# Side-chain swaps in a minibinder against a probable glutathione S-transferase

The binder covered a largely hydrophobic, mostly helical patch and some neighbouring loops that mix charged and nonpolar side chains. That surface belongs to a probable glutathione S-transferase from Pentapetalae. All structures and binding outcomes here were predicted by computer, not measured.

Target sequence: MGEVKLIGAWGSSMTWRVQMLLKMKGIEHEYVEEDLANKSPLLLQHNPVHKKVPVLLHNGKAIAESLVIIQYIEETWENGPSLLPKNPYDRAVARFWAKYFDETCLPAILKAIKTAGEEREKAKEEAIELLKFLDNEVKGKKFFGGDTIGLVDIALSFGAYWFDIILELVGLELITKDKLPNLCQWIDEFVNYSFVKENLPDRDRLTHVFKVMFPGSAAK

Starting binder, 94 residues: SRLYAAIARARNLGDPDVDAFLDAAEDVLKERHGTVSDSDVAFFRDVMRNAFEFFLRNPGMTVDDLDDFVRYFIDNFEDGSSFDFFFQTMTKYS

This is the structural model for those sequences.
Amino acid sequence: MGEVKLIGAWGSSMTWRVQMLLKMKGIEHEYVEEDLANKSPLLLQHNPVHKKVPVLLHNGKAIAESLVIIQYIEETWENGPSLLPKNPYDRAVARFWAKYFDETCLPAILKAIKTAGEEREKAKEEAIELLKFLDNEVKGKKFFGGDTIGLVDIALSFGAYWFDIILELVGLELITKDKLPNLCQWIDEFVNYSFVKENLPDRDRLTHVFKVMFPGSAAK
Amino acid sequence: SRLYAAIARARNLGDPDVDAFLDAAEDVLKERHGTVSDSDVAFFRDVMRNAFEFFLRNPGMTVDDLDDFVRYFIDNFEDGSSFDFFFQTMTKYS
């Protein structure tokens, strides 16, 4: 299948998405840790538009954006484990929910994290309303992918693990049993699934970094 | 620049002035993004205070390192995925 390189950053949730699929499929690859403060010519050559990680190089051809990279990997290595179902409608629905999280839920959650007081409470309510669609989607399922993890599970990992740390640091209760019961159950299933648990970045190390970026409870 | 000068004052003269640093960083944010909400400014200043305190406690972190961090944080201020971008800088000196 040729030479594979992943340009990424340790602790990056978007890089982690691609790493999980590469590991799940057993794809041999070189990992290149990018210095995000002094972006390399390699990154700027291969992702000049967004200048961000992750970037997958396959036989020297660059693919950017984590969900686009995942689709490319699924189409290129069709045998073995897959994050996407075979049925085209089910594949489209999975891609829809992954996109919905990234483009709608993630910005709403970040808005709540950045604000305080009444503005925070309004942003929190808006984020909860948007997350209810995902709560309903996982209702009665172990994972969004059914009995095994799928694309939507991998896409929502930022919400399950990285946001859990950030929300605790800023004192924001967002994903709770009374408002989002099925997402709460899903988070517990996902982070304790052996393949996921074994590959999640060290929580104490992530927490240390997030303490610098997020100053703690909303004392403002 | 005022930002670089505030950082250099802390490292090279041993005379940190967190308010001067925060004011200078806020000015760069507003130059880059124009009108910025009071909530965003408050959040930004809190992150910058923590970054400055981290810088002060870590003598291996250079003036250029903190200046680069502040400017890259500002450039990516509105992008939720920018958390990945700043993650490396802090772990380098942890």

Binder helix 3 lay against target K114 and V212 to P215, while helix 5 reached from that patch to the target loops around W10 and L36. Each mutant was built on, and compared with, the current lead, meaning the best design up to that point.

## 1. F43→L and S94→N

Binder F43, in helix 3, rested on target K114 and F214, and the terminal S94 grazed target H208. Predicted affinity decreased, so the start remained the lead. The mutant could not be placed reliably on the target. Leucine may be a poor substitute for a flat ring, though S94→N could share the blame.

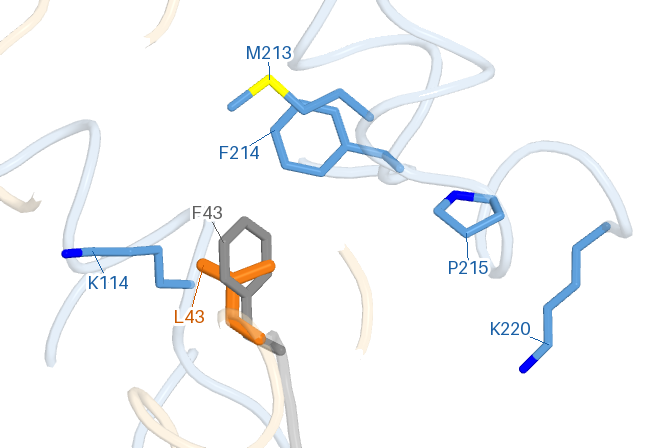
F43→L near target K114 and F214, with the old side chain gray, the new one orange and target residues blue. In every panel, a dashed line is a polar contact in that particular model; the text follows the consensus of the predictions, so the two can differ.

## 2. A42→W and F87→Y

Binder A42, in helix 3, had no consistent contact, while F87, in helix 5, sat against target W10, L206 and V209. The swaps destabilized the modelled complex and were dropped. No dependable binding arrangement emerged. Both added bulk, so crowding is plausible at either site.

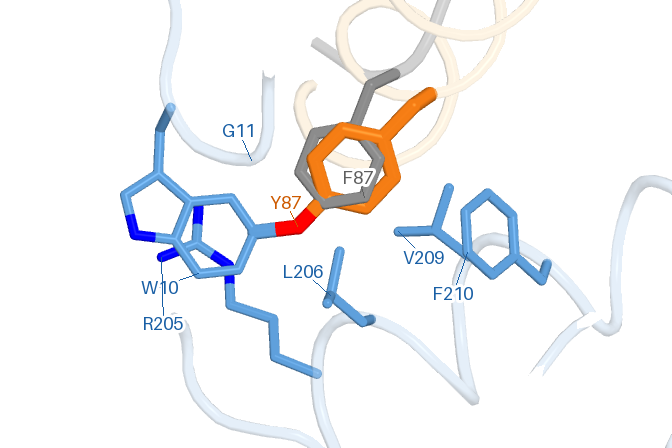
F87→Y beside target W10, L206 and V209.

## 3. N50→E and F87→W

Binder N50, in helix 3, touched target V212 and P215, and F87 lay on target W10, L206 and V209. This mutant was predicted to bind more loosely and was set aside. Its position was uncertain, but a charge beside nonpolar residues or a larger ring could each have hurt.

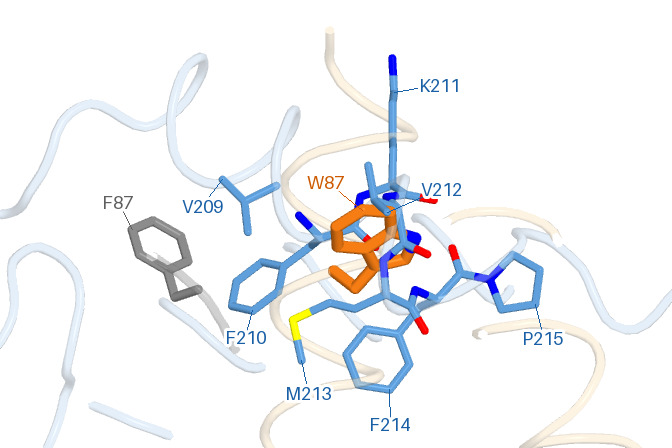
F87→W laid onto the earlier design's pose, near target V209, F210 and M213.

## 4. F43→Y

This swap added a hydroxyl to the binder ring lying on target K114 and F214. The mutant was expected to bind about as tightly, and the lead kept F43. Tyrosine held both contacts, suggesting that either ring suits this spot.

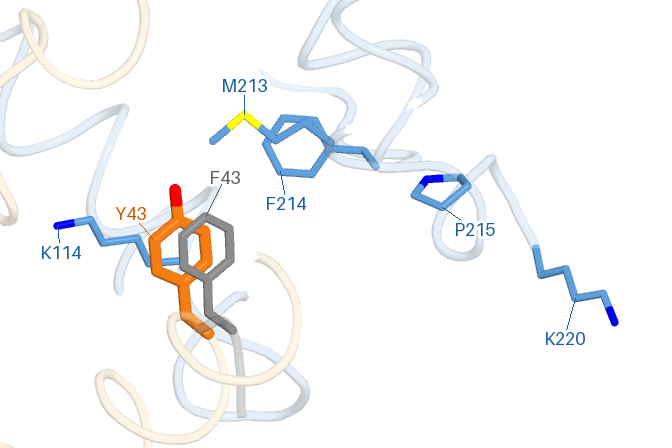
F43→Y beside target K114 and F214.

## 5. A24→V and F87→T

Binder A24, in helix 2, had no regular partner, whereas F87 met target W10, L206 and V209. The prediction was no real gain or loss, so the lead stood. T87 touched target G11 and V209, and binder S39 picked up target T115. The ring at 87 was apparently dispensable.

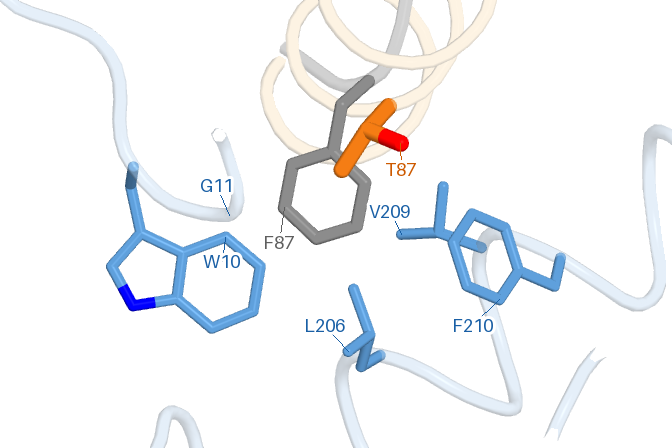
F87→T among target W10, G11 and V209.

## 6. F43→N and S94→N

Asparagine replaced both binder F43, which covered target K114 and F214, and S94, which brushed target H208. Computed affinity fell, and neither swap was kept. No trustworthy placement was found. Together with mutants 1 and 4, this suggests a preference for an aromatic at 43, although both losses also carried S94→N.

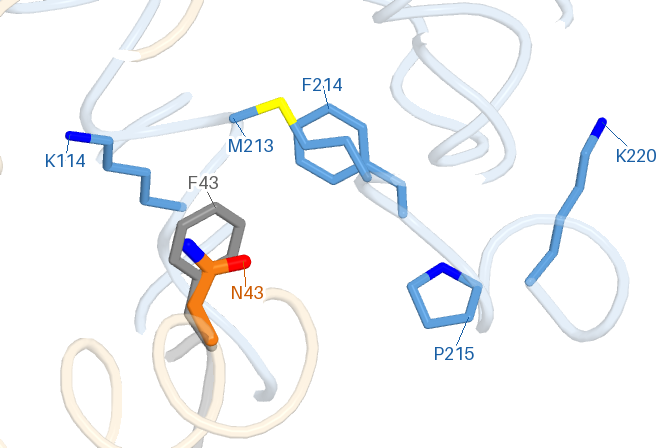
F43→N beside target K114 and F214.

## 7. N50→D and F83→W

Binder N50 bordered target V212 and P215, and F83, in helix 5, nestled among target L110, F158, I166, M213 and F214. The pair made the predicted complex less stable and was discarded. The new contacts could not be assigned. Tryptophan may have overfilled the pocket, or aspartate may have suited its nonpolar neighbours poorly.

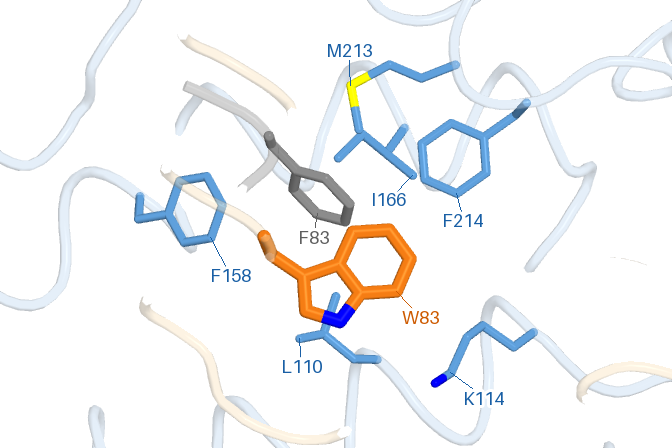
F83→W among target L110, F158, I166, M213 and F214.

## 8. A51→I and F83→R

Binder A51, in helix 3, made no lasting contact, while F83 filled that same hydrophobic pocket. Modelled binding was looser, leaving the lead unchanged. There was no reliable complex to inspect. Burying arginine's charge is usually costly, which makes it the likelier cause, but it was not tested alone.

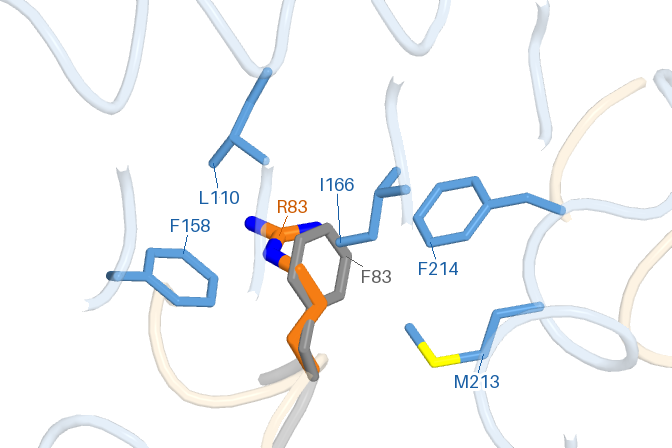
F83→R among target L110, F158, I166, M213 and F214.

## 9. F87→A and T91→A

Binder F87 pressed on target W10, L206 and V209, and T91, a helical turn along, skimmed target R205 and V209. With both swaps, the binder was expected to bind far more tightly, and it became the current lead.

A87 now touched target F210, and A91 took over the contact with target W10. Binder F83 also reached target I113, and binder K92 formed a salt bridge with target D35. Smaller side chains probably let helix 5 settle more snugly, and alanine favors helices. Neither swap can take sole credit.

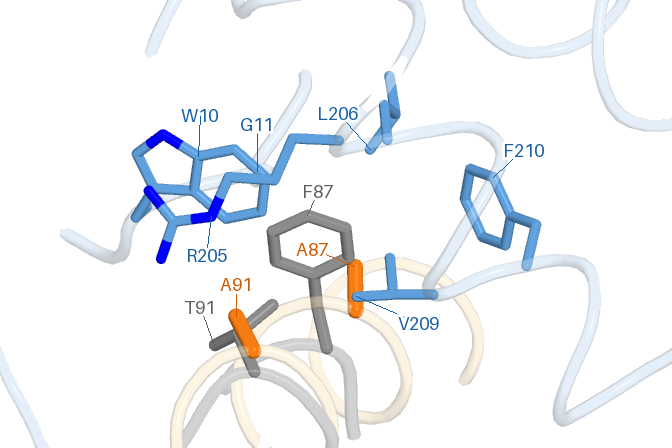
F87→A and T91→A near target W10, V209 and F210.

## 10. Y72→A and S82→A

Binder Y72, in helix 4, leaned on target L36 and K39, while S82, in helix 5, had no persistent contact. Predicted binding was roughly level, so neither swap was adopted. A72 only grazed target L36 and A37, binder D68 lost target A37, and binder F83 lost target I113. The tyrosine's packing seemed to offer little net benefit.

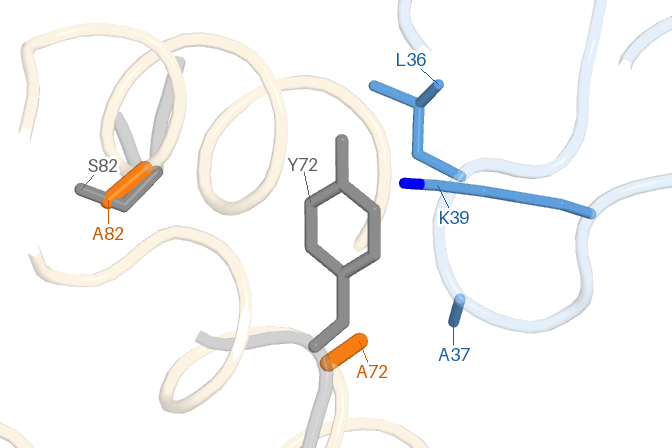
Y72→A and S82→A with target L36, A37 and K39.

## 11. F85→V

Binder F85, in helix 5, lay against target L36 and A37. Predicted affinity increased greatly, making this mutant the current lead. Valine kept both partners. Binder Y72 gained target A37, F83 gained target F210, and S94 hydrogen-bonded to target H208, while D84 lost a hydrogen bond to the backbone of target S13.

This swap came alone, so the gain belongs to it. A compact side chain may have fitted the loop better and let the rest of the helix adjust.

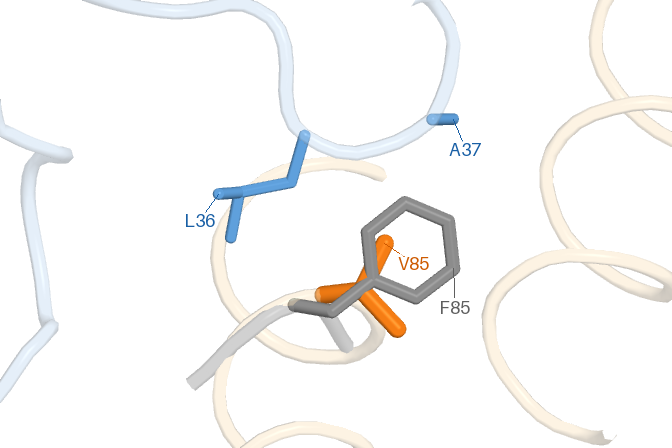
F85→V against target L36 and A37.

## 12. D68→F and F86→M

Binder D68, in helix 4, touched target A37, and F86, in helix 5, covered target V212 and M213. The swaps strongly destabilized the modelled complex and were rejected. F68 contacted target L36, A37 and K39, all of which binder Y72 lost, while M86 met target F210, M213 and F214. The new ring may merely have displaced Y72, or the ring at 86 may have been missed.

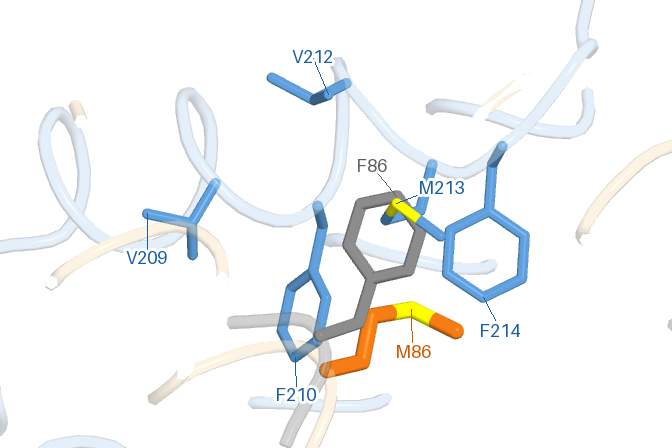
F86→M near target F210, V212, M213 and F214.

## 13. F54→R

Binder F54, in helix 3, rested on target V212. The mutant was predicted to bind much more loosely, so F54 stayed. Arginine still reached that valine, but binder Y72, M90 and A91 lost target A37, V209 and W10, respectively. A charge at this hydrophobic contact may have shifted the binder, and a new hydrogen bond from binder N50 to the target V212 backbone did not compensate.

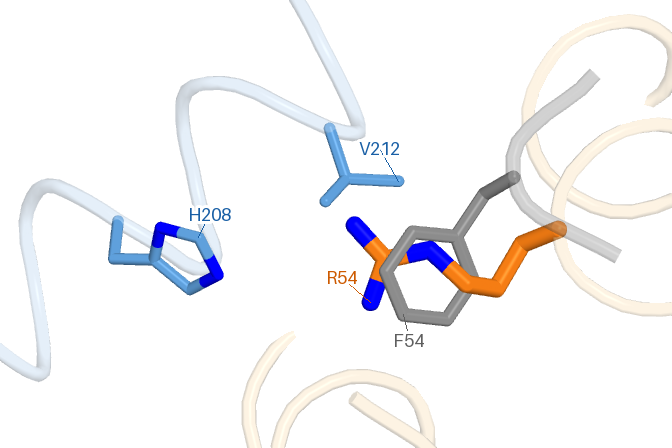
F54→R beside target H208 and V212.

## 14. V47→W and S81→N

Binder V47, in helix 3, sat on target M213, and S81, in helix 5, just reached target K52. Binding was expected to be far less tight, and the lead held. W47 touched target M213 and F214, and N81 lay against target K52. However, binder F73 lost target M213 and binder F83 lost target F210. Tryptophan may have acted as a wedge, outweighing new hydrogen bonds elsewhere, though its effect was not isolated.

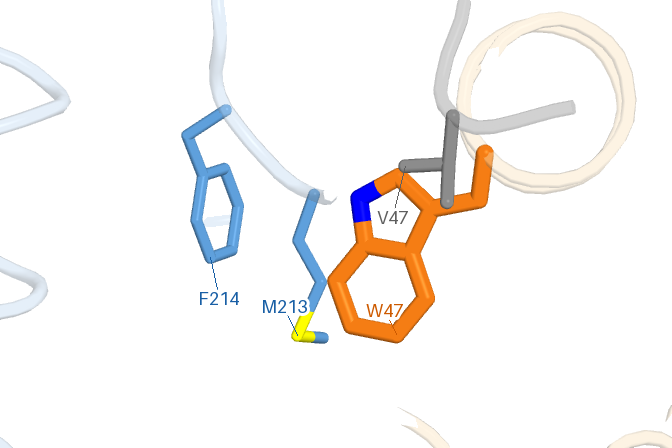
V47→W against target M213 and F214.

## 15. Y72→A and N76→D

In binder helix 4, Y72 contacted target L36, A37 and K39, and N76 hydrogen-bonded to target K52. This one was a keeper, predicted to bind better, and became the current lead. A72 retained target A37, D76 made a salt bridge with target K39, and binder S81 settled against target K52.

The charge pair is a tempting explanation, since Y72→A was part of a neutral pair in mutant 10. That background differed, however, and removing tyrosine may have helped free the lysine.

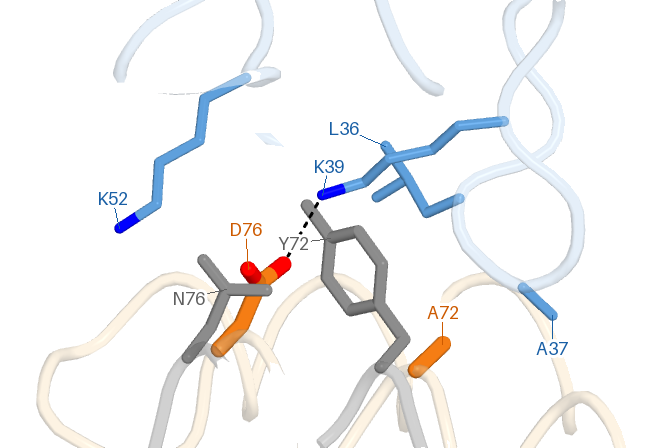
Y72→A and N76→D near target A37, K39 and K52.

## 16. D46→N and D68→N

Binder D46, in helix 3, had no stable contact, and D68 lightly touched target A37. Computed affinity was about maintained, so the lead kept both aspartates. N46 still lacked a partner and N68 only brushed target A37 and N38, suggesting that these charges mattered little.

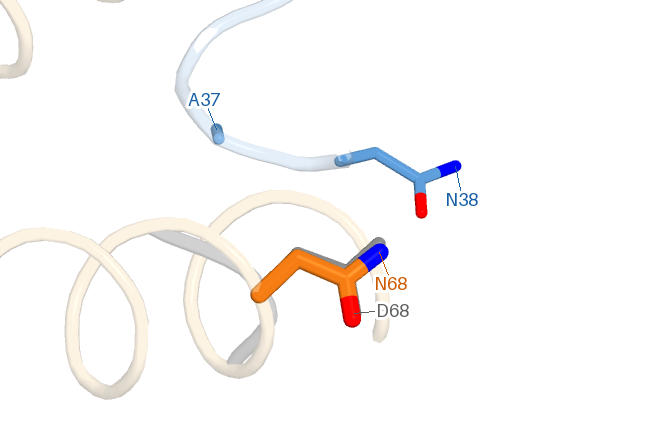
D68→N beside target A37 and N38.

## The best design and what this target wants

Mutant 15 was the best overall and was predicted to bind far better than the start, with a confidently modelled interface. It carried Y72→A, N76→D, F85→V, F87→A and T91→A.

Final binder: SRLYAAIARARNLGDPDVDAFLDAAEDVLKERHGTVSDSDVAFFRDVMRNAFEFFLRNPGMTVDDLDDFVRAFIDDFEDGSSFDVFAQTMAKYS

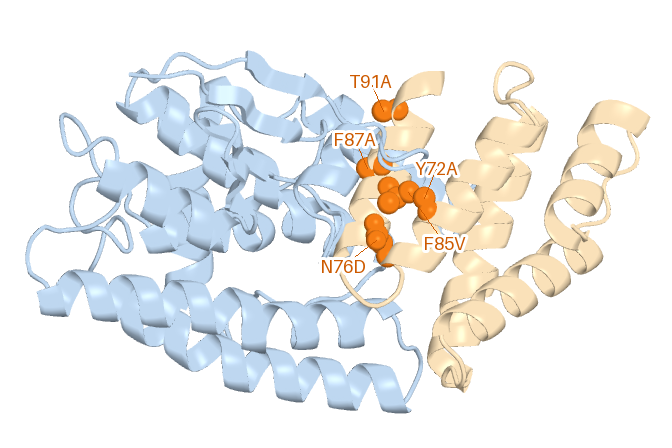
The final complex, with the target pale blue, the binder pale orange and side chains that differ from the start as orange spheres.

The predictions favored a hydrophobic core, with binder F83 in the pocket around target L110, I166 and F214, and binder F43, V47, F54 and F86 covering target V212 to F214. Tyrosine also served at 43. Along helix 5 they favored small nonpolar side chains: valine at 85 against target L36, and alanines at 87 and 91 against target F210 and W10.

Around that core, the favored design paired binder D76, D79 and K92 with target K39, K52 and D35, respectively, and had alanine at 72. Binder S39 and Q88 hydrogen-bonded to target E119 and E33. Of those polar positions, only 76 was varied.

The predictions argued most directly against arginine at 54. Paired swaps also cautioned against larger side chains at 47, 83 and 87, charges at 50 and 83, and losing the rings at 43 and 86.